An arginine in a loop stood out at the binding site on the target, a Fur family transcriptional regulator from Shouchella, because it offered a positive charge, a long side chain to pack against and an accessible backbone.

Target sequence: MDFNQCIRFLESEGVRCTTQRKAILQYILKNRNHPTAMEIYKDLVNRRLSNSLANVYANLDLLEKVELIRAIRYQKVPAKYEMATEAPHCHIVCDKCGGIKDLHYLSHSETLRKAVLNDTGFRLVDLSYELRGICQGCHEAHTL

Starting binder, a 90-residue minibinder: MLSEEELDELWDYLADKYDELLSKVNRIHDDIYRRYRETGDKEQYFKLHQITDDEYYPELDETYEKLMAVDRELERFGRYRGLDRWRRRR

Structure prediction before any mutation:
């Protein structure tokens, strides 16, 4: 989904496309490294589009509410944001530095679905992961 | 067509107006956020945010756009960058 498609989507949801909100969307679309609210805030302050972190959170909360963006929330790591319309994928967070990577090939396992049905009688309808590890940079800095 | 001096004065006027409007809007958003943290009422949070945006952002965005247009005209006189000027304001 490109920027103009995002604007049309917001208009269809009855959401005002303020200059500040447009700048937030442009930042998230441009930065695929899962920016934090603080990183977005610093960009907006430099452009004189905000001087309140609460205002940035209000915008992010609204964009998440209408499902235009997703928040990536791990314990002990600031929330990070991405476009909700990206292809399905998972995330893994580094326990040392808080860095996040996308994992595009992890999905529902047929084995897991069958085991859930066989062991409990439940049909599996949703699955969420919290993947944590040590990134290459942090692992290499601390050998073994 | 405005002179460089007239554009410079207009820039200061628009920048002051914009900063005042932005500060007011952000204080209102801070208050709305605090109320949400206290009550947990998410529906009220989004409703108040939208009402505030509808009331203030038409003028705020228009003032910003005018300021950027004036800044672009001033740039044509050679050495001026609006973001640097804003950073030097207190």
């Amino acid at each position: 989904m490109d920027f103009n498609q995002c604007i049309r989507f917001l208009e269809s949801e009855g959401v005002r496309c303020t200059t500040q909100r447009k700048a937030i969307l442009q930042y998230i679309l441009k930065n695929r490294n899962h920016p934090t609210a603080m990183e977005i805030y610093k960009d907006l302050v430099n452009r004189r589009l905000s001087n309140s972190l609460a205002n940035v959170y209000a915008n992010l909360d609204l964009l998440e509410k209408v499902e235009l963006i997703r928040a990536i929330r791990y314990q002990k790591v600031p929330a990070k944001y991405e476009m909700a319309t990206e292809a399905p994928h998972c995330h893994i967070v580094c326990d040392k530095c808080g860095g996040i990577k996308d994992l595009h090939y992890l999905s529902h396992s047929e084995t897991l679905r069958k085991a859930v049905l066989n062991d409990t009688g439940f049909r599996l309808v949703d699955l969420s992961y919290e993947l944590r590890g040590i990134c290459q940079g942090c692992h290499e800095a601390h050998t073994l | 067509m405005l002179s460089e001096e007239e554009l410079d004065e207009l820039w200061d006027y628009l920048a002051d107006k914009y900063d005042e409007l932005l500060s007011k809007v952000n204080r209102i958003h801070d208050d709305i956020y605090r109320r949400y943290r206290e009550t947990g009422d998410k529906e009220q949070y989004f409703k108040l945010h939208q009402i505030t945006d509808d009331e203030y952002y038409p003028e705020l965005d228009e003032t910003y756009e005018k300021l950027m247009a004036v800044d672009r005209e001033l740039e044509r006189f050679g050495r001026y960058r609006g973001l640097d000027r804003w950073r030097r304001r207190r």

All structures were modeled and all binding effects are predictions drawn from them, not measurements.

That arginine, target R48, met binder Y18 in helix 1 and W86 in the loop near the binder's C-terminus. Helix 1 continued along target L49 to N55. Helix 2 spanned target A58, D61, L62 and K65, then a polar patch from R16 to R21. Each mutant was built on the best design so far, the incumbent, and compared with it. All substitutions were in the binder.

## Mutant 1

S23→N was predicted to improve binding. The serine in helix 1 had only grazed target N51, whereas the asparagine hydrogen-bonded to it. The longer amide side chain probably bridged a gap that the hydroxyl could not. This mutant became the incumbent.

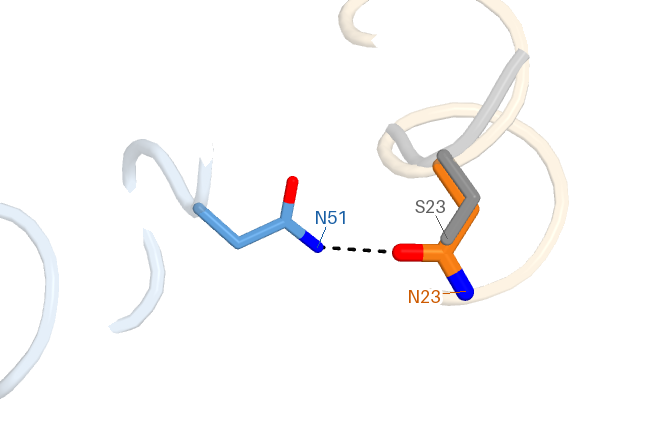
S23→N beside target N51, with the old side chain gray, the new one orange and target residues blue. Here and below, any dashes link polar atoms that lie close in one sampled model; the text follows the consensus of the predictions, so the two can differ.

## Mutant 2

N26→H + Y45→F scored far below the incumbent. In helix 1, H26 kept a hydrogen bond to target N51, added bonds to the N51 backbone and N55, and shifted its packing from N51 and S52 to S50 and N55. Meanwhile binder L22 lost its packing on target L49 and S50, and binder H29 its packing on N55. In helix 2, F45 lacked the hydroxyl that had bonded to target D61 and the A58 backbone. Crowding by the histidine, loss of the hydroxyl or both may have outweighed the new bonds.

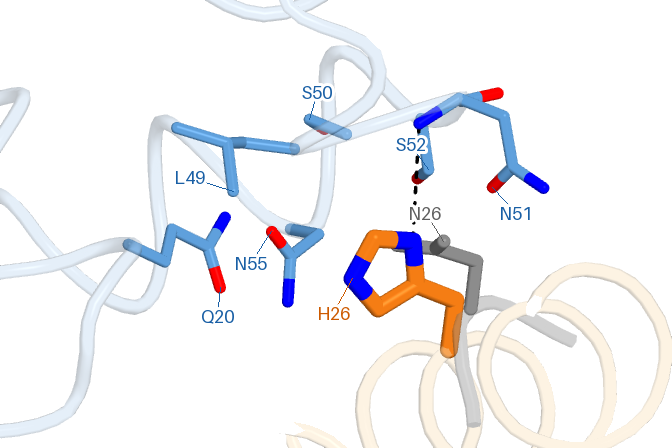
N26→H with target S50, N51, S52 and N55.

## Mutant 3

F77→R + L83→F was expected to hurt binding. Position 77 in helix 2 had no lasting target contact with either side chain. In the loop, L83 had packed on target R47, while F83 lay against R48, and the backbone hydrogen bond from binder W86 to R48 disappeared. The larger ring may have rearranged the loop, although an indirect effect of R77 could not be excluded.

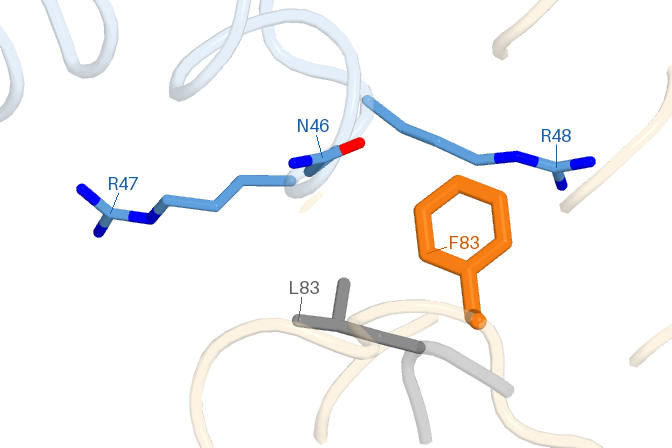
L83→F with target N46, R47 and R48.

## Mutant 4

D61→Y was predicted to impair binding severely. The binder's aspartate in helix 2 had hydrogen-bonded to both the side chain and the backbone of target T19. A small carboxylate suits such closely spaced donors, and a bulky ring probably could not take its place. The mutant could not be positioned reliably on the target.

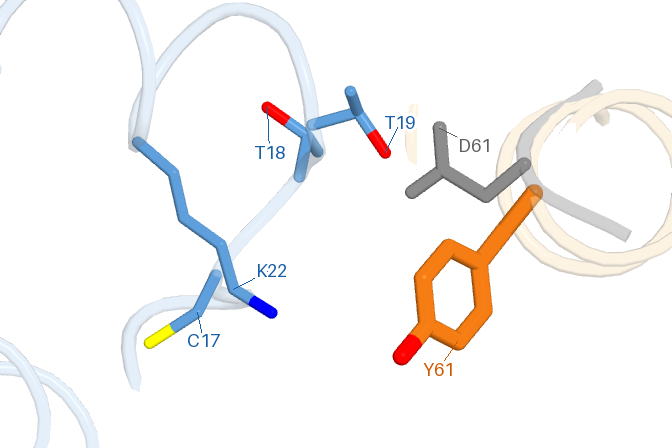
Binder D61→Y, laid onto the incumbent's pose, with target C17, T18, T19 and K22.

## Mutant 5

N26→H + F46→W + W86→Q was predicted to bind far worse, and its placement was uncertain. In the incumbent, N26 bonded to target N51, F46 in helix 2 packed on target D61, L62 and K65, and W86 lay against R48. The substitutions enlarged the first two side chains and removed the aromatic surface of the third, but their effects could not be separated.

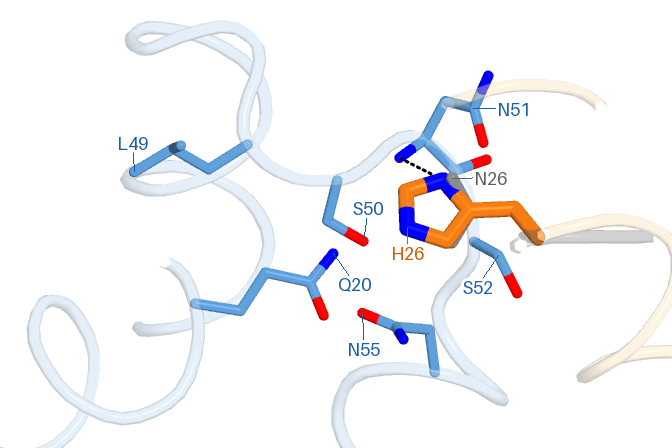
N26→H with target Q20, L49, S50, N51, S52 and N55.

## Mutant 6

With Y57→D, the design scored far below the incumbent. The binder's tyrosine in helix 2 had packed on target T18 and Q20 and hydrogen-bonded to Q20 and N55, linking two segments of the site. No dependable complex emerged with aspartate, which probably lacked both the reach and the flat surface for that role.

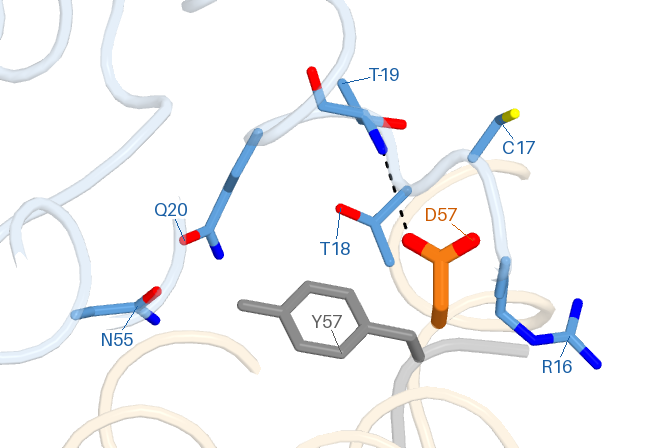
Binder Y57→D with target T18, Q20 and N55.

## Mutant 7

D19→F + F46→Y was expected to hurt binding greatly. Phenylalanine at position 19 in helix 1 removed the charge that had formed a salt bridge with target R48. Tyrosine at 46 added a hydroxyl to a ring that had rested against target D61, L62 and K65. The modeled arrangement was too uncertain to show which mattered more.

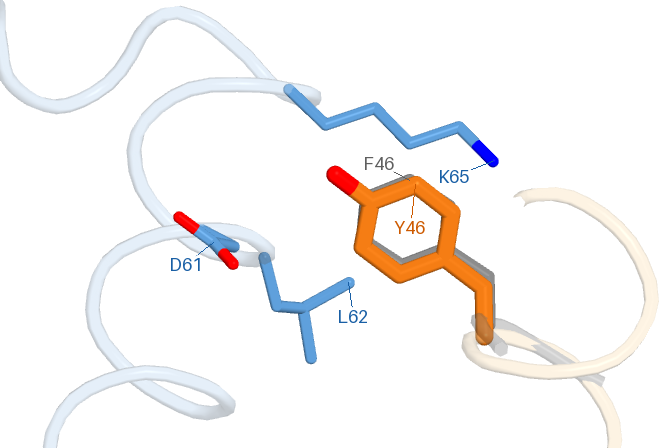
F46→Y with target D61, L62 and K65.

## Mutant 8

For H29→F + Y64→L, predicted binding was far worse, with no trustworthy fit to the target. H29 in helix 1 had packed on target N55 and hydrogen-bonded to it, and a phenyl ring cannot make that bond. Y64 in helix 2 had covered target T19 and L49, which a shorter leucine might not span. Either loss could have contributed.

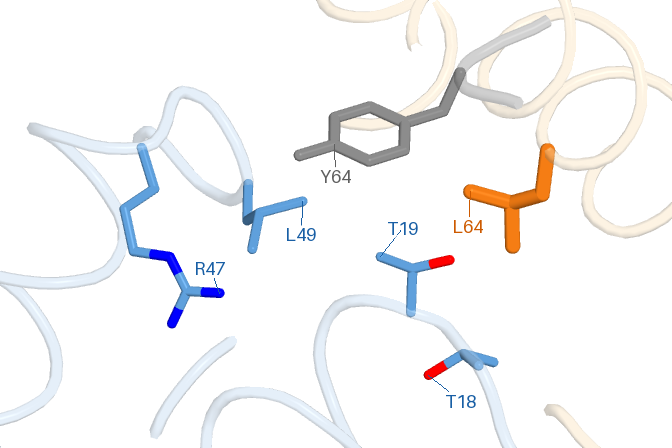
Y64→L, laid onto the incumbent's pose, with target T19, R47 and L49.

## Mutant 9

D53→E left predicted binding about the same. Glutamate preserved the salt bridge from helix 2 to target R21, while binder N26 lost its packing on target N51. The flexible arginine apparently accommodated either length of acidic side chain. The incumbent was retained.

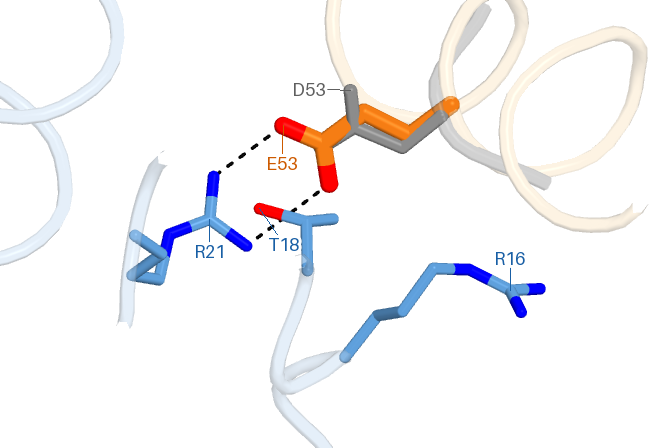
D53→E with target R16, T18 and R21.

## Mutant 10

D54→E was predicted to impair binding sharply. The aspartate in helix 2 had formed a salt bridge with target R16, and the glutamate mutant had no well-defined position on the target. Since the charge was unchanged, the extra methylene may have upset the local geometry, but the contacts did not explain so large an effect.

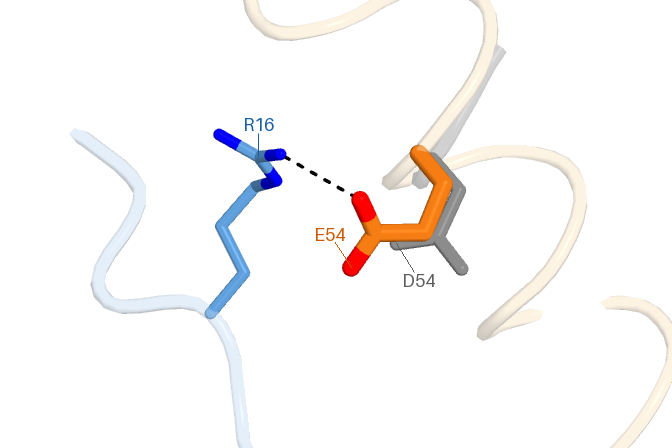
D54→E beside target R16.

## Mutant 11

Y18→I + F46→E + R90→L scored far below the incumbent and gave no reliable complex. Y18 had packed on target R48 and bonded to its backbone, a bond that an isoleucine side chain cannot make. E46 replaced the ring on target D61, L62 and K65 with a charge. R90, at the binder's terminus, had lain against the like-charged R48, so any relief from removing it was evidently insufficient.

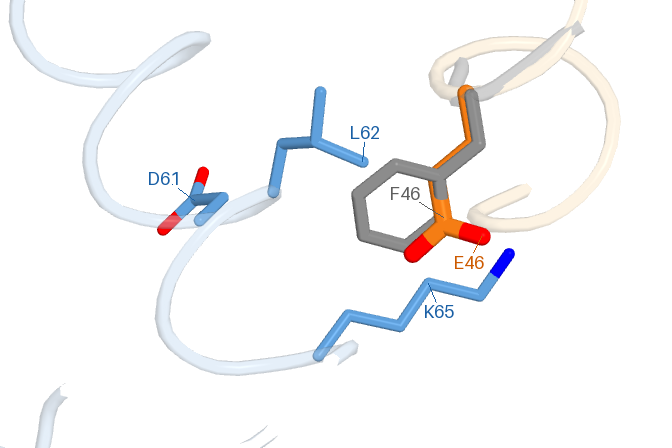
F46→E, laid onto the incumbent's pose, with target D61, L62 and K65.

## Mutant 12

The D30→Y mutant was predicted to bind far worse. The aspartate in helix 1 had hydrogen-bonded to target S52, a natural partner for a carboxylate. Tyrosine probably lost that bond and crowded the loop, although its placement was too uncertain to confirm this.

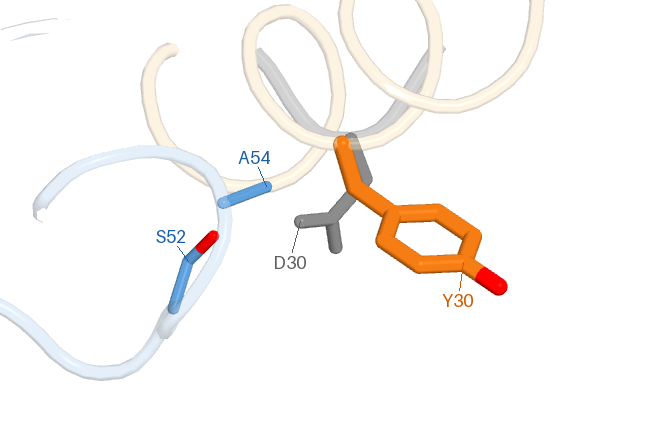
D30→Y, laid onto the incumbent's pose, with target S52 and A54.

## Mutant 13

Y18→D + H29→Q + Y64→F was expected to hurt binding severely. D18 removed the tyrosine that had engaged the side chain and backbone of target R48. Q29 stayed polar but gave up the ring that had lain on target N55, and F64 kept the ring facing T19 and L49 but lacked its hydroxyl. Without a credible model of the complex, no single cause could be identified.

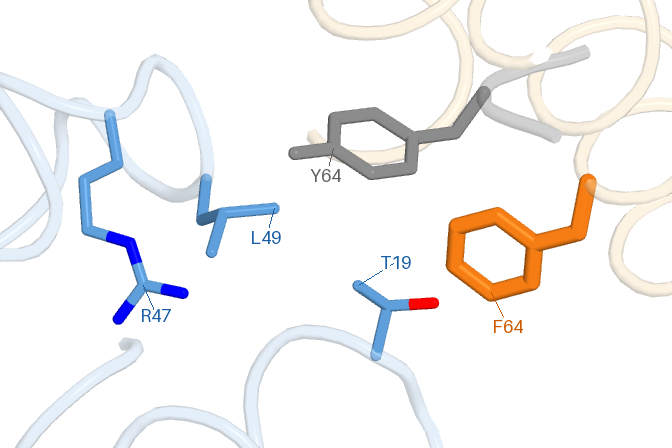
Y64→F, laid onto the incumbent's pose, with target T19, R47 and L49.

## Mutant 14

D19→E + N26→G + D53→E scored above the incumbent and replaced it. E19 did not maintain the salt bridge to target R48, G26 gave up the hydrogen bond to N51, and E53 still paired with R21. Elsewhere, binder L22 gained packing on target N51, H29 gained it on A54, and L83 moved from R47 to R48. Binder Y18 stopped packing on R48, and R90 no longer held its like charge nearby.

D53→E alone had been neutral, which pointed to the other substitutions or to the combination. Glycine may have let helix 1 settle closer to the target. That reading was consistent with the poor results of both mutants carrying the larger H26, but position 26 was never changed alone.

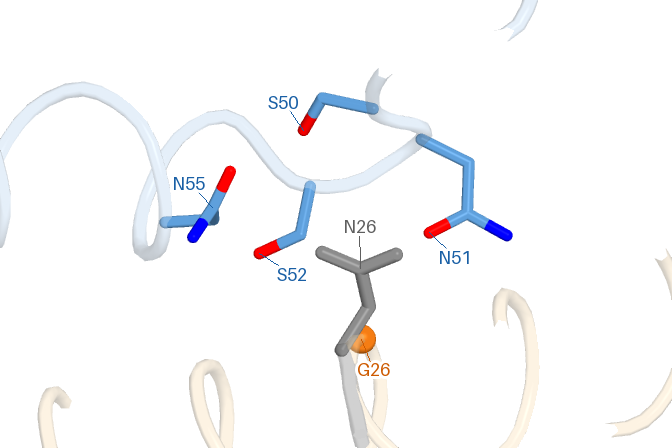
N26→G with target S50, N51, S52 and N55.

## Mutant 15

Y64→Q + D84→Y was predicted to impair binding greatly. Q64 made only marginal contact with target T19 and L49, where the tyrosine had packed. In the loop, D84 had merely brushed target N46, R47 and R48, while Y84 packed on R47. The lost aromatic cover at 64 was a plausible cause, though the change at 84 also removed an acid near the target's arginines.

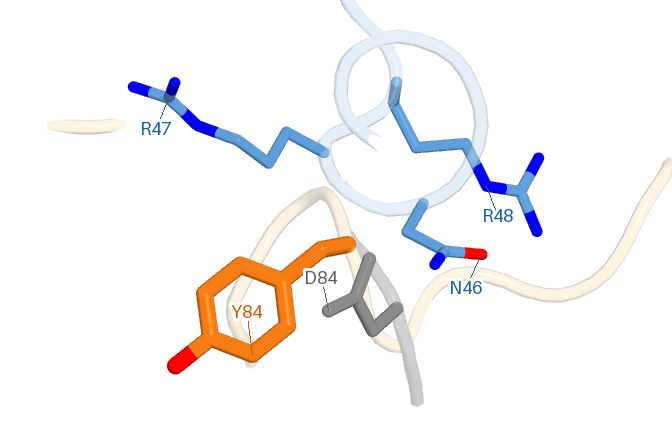
D84→Y with target N46, R47 and R48.

## Mutant 16

L22→S + Y45→I scored far below the incumbent, with no consistent placement on the target. L22 in helix 1 had packed along target L49, S50 and N51, a surface that serine was probably too small to cover. Y45 had both packed on and bonded to target D61, and isoleucine offered no hydrogen-bond donor. The loss could not be apportioned between them.

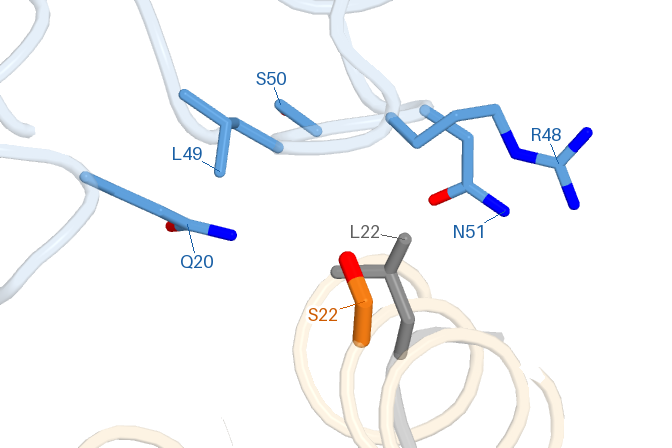
L22→S with target L49, S50 and N51.

## Mutant 17

F46→E was predicted to bind far worse, and the complex was poorly defined. The phenyl ring had packed on target D61, L62 and K65. Although glutamate might have paired with K65, it removed nonpolar surface and brought a negative charge toward target D61. This suggested that the same substitution could by itself have accounted for the result of mutant 11.

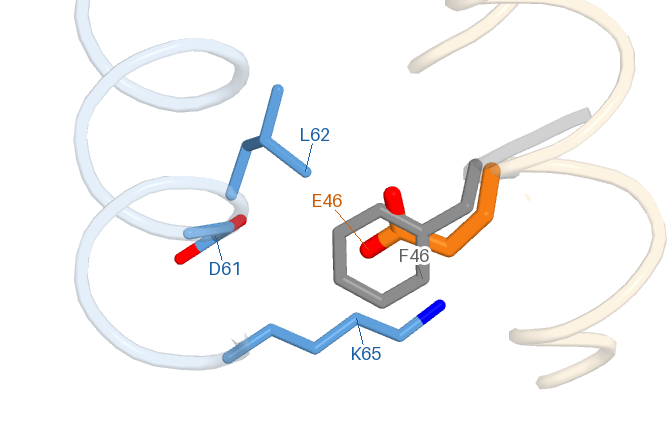
F46→E, laid onto the incumbent's pose, with target D61, L62 and K65.

## Mutant 18

H49→N + D84→E was expected to help binding, and became the incumbent. In helix 2, N49 largely gave up the histidine's packing on target A58. In the loop, E84 packed on target R47, which the shorter aspartate had only skimmed, and binder D61 gained packing on target T18. Glutamate may have supplied reach while keeping a negative charge near the arginines, a charge that Y84 had lacked. Neither substitution was tested alone.

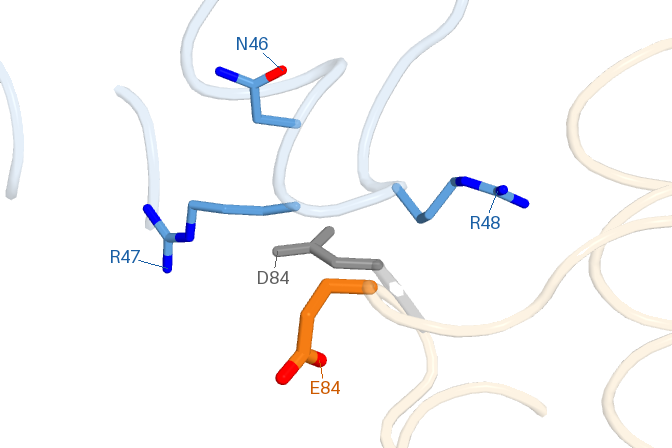
D84→E with target N46, R47 and R48.

## Mutant 19

Y33→F + E53→S was predicted to bind worse. In helix 1, F33 packed on target A54 and Y57 just as the tyrosine had. S53, however, lost the salt bridge to target R21 and the packing on R16 and T18. The contacts therefore pointed to position 53, where aspartate and glutamate had both maintained the charge pair, although an effect of F33 was not ruled out.

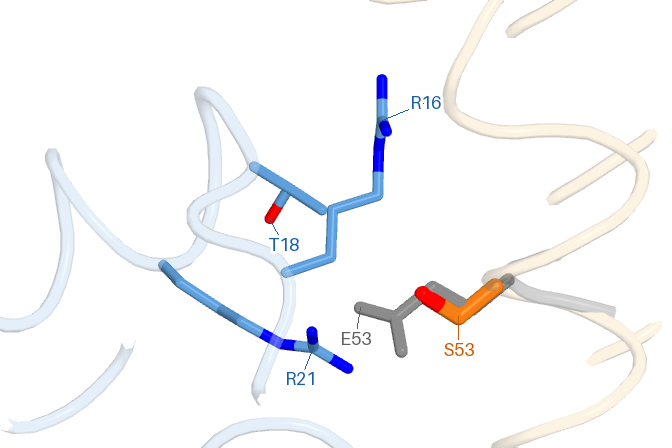
E53→S with target R16, T18 and R21.

## The resulting design and the target's preferences

Mutant 18 was the best design overall and was predicted to bind far better than the start. It carried D19→E + S23→N + N26→G + H49→N + D53→E + D84→E.

Final binder: MLSEEELDELWDYLADKYEELLNKVGRIHDDIYRRYRETGDKEQYFKLNQITEDEYYPELDETYEKLMAVDRELERFGRYRGLERWRRRR

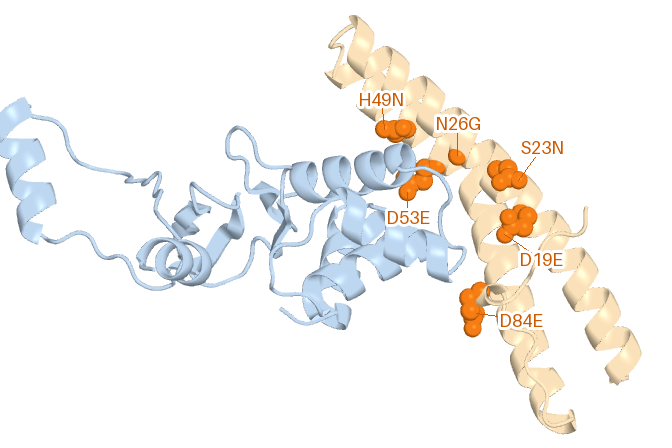
The final complex, with the target pale blue, the binder pale orange and side chains that differ from the start as orange spheres.

Its interface was modeled with confidence. Target R48 formed a salt bridge with binder E19, a contact that had not been steady in mutant 14. It also packed against binder L83 and bonded through its backbone to Y18, while the W86 backbone bonded to it as well.

The clearest preferences came from single substitutions. The predictions favored asparagine at binder position 23 for target N51, aspartate at 30 for S52 and aspartate at 61 for T19. They favored aromatic rings in helix 2, with phenylalanine at 46 against target D61 and K65, and tyrosine at 57 across T18, Q20 and N55. Either acid served at 53 opposite target R21. Aspartate was preferred to glutamate at 54, although its salt bridge to R16 was not among the final contacts.

Combined substitutions gave weaker support for tyrosines at binder positions 18, 45 and 64, leucines at 22 and 83, histidine at 29, a small residue at 26 and glutamate at 84 beside target R47. Overall, the predictions favored acids near the target's arginines, compact polar groups at its hydrogen-bonding sites and rings over its packing surfaces. They argued against bulky replacements for the aspartates at binder positions 30 and 61, and against acidic replacements for the rings at 46 and 57.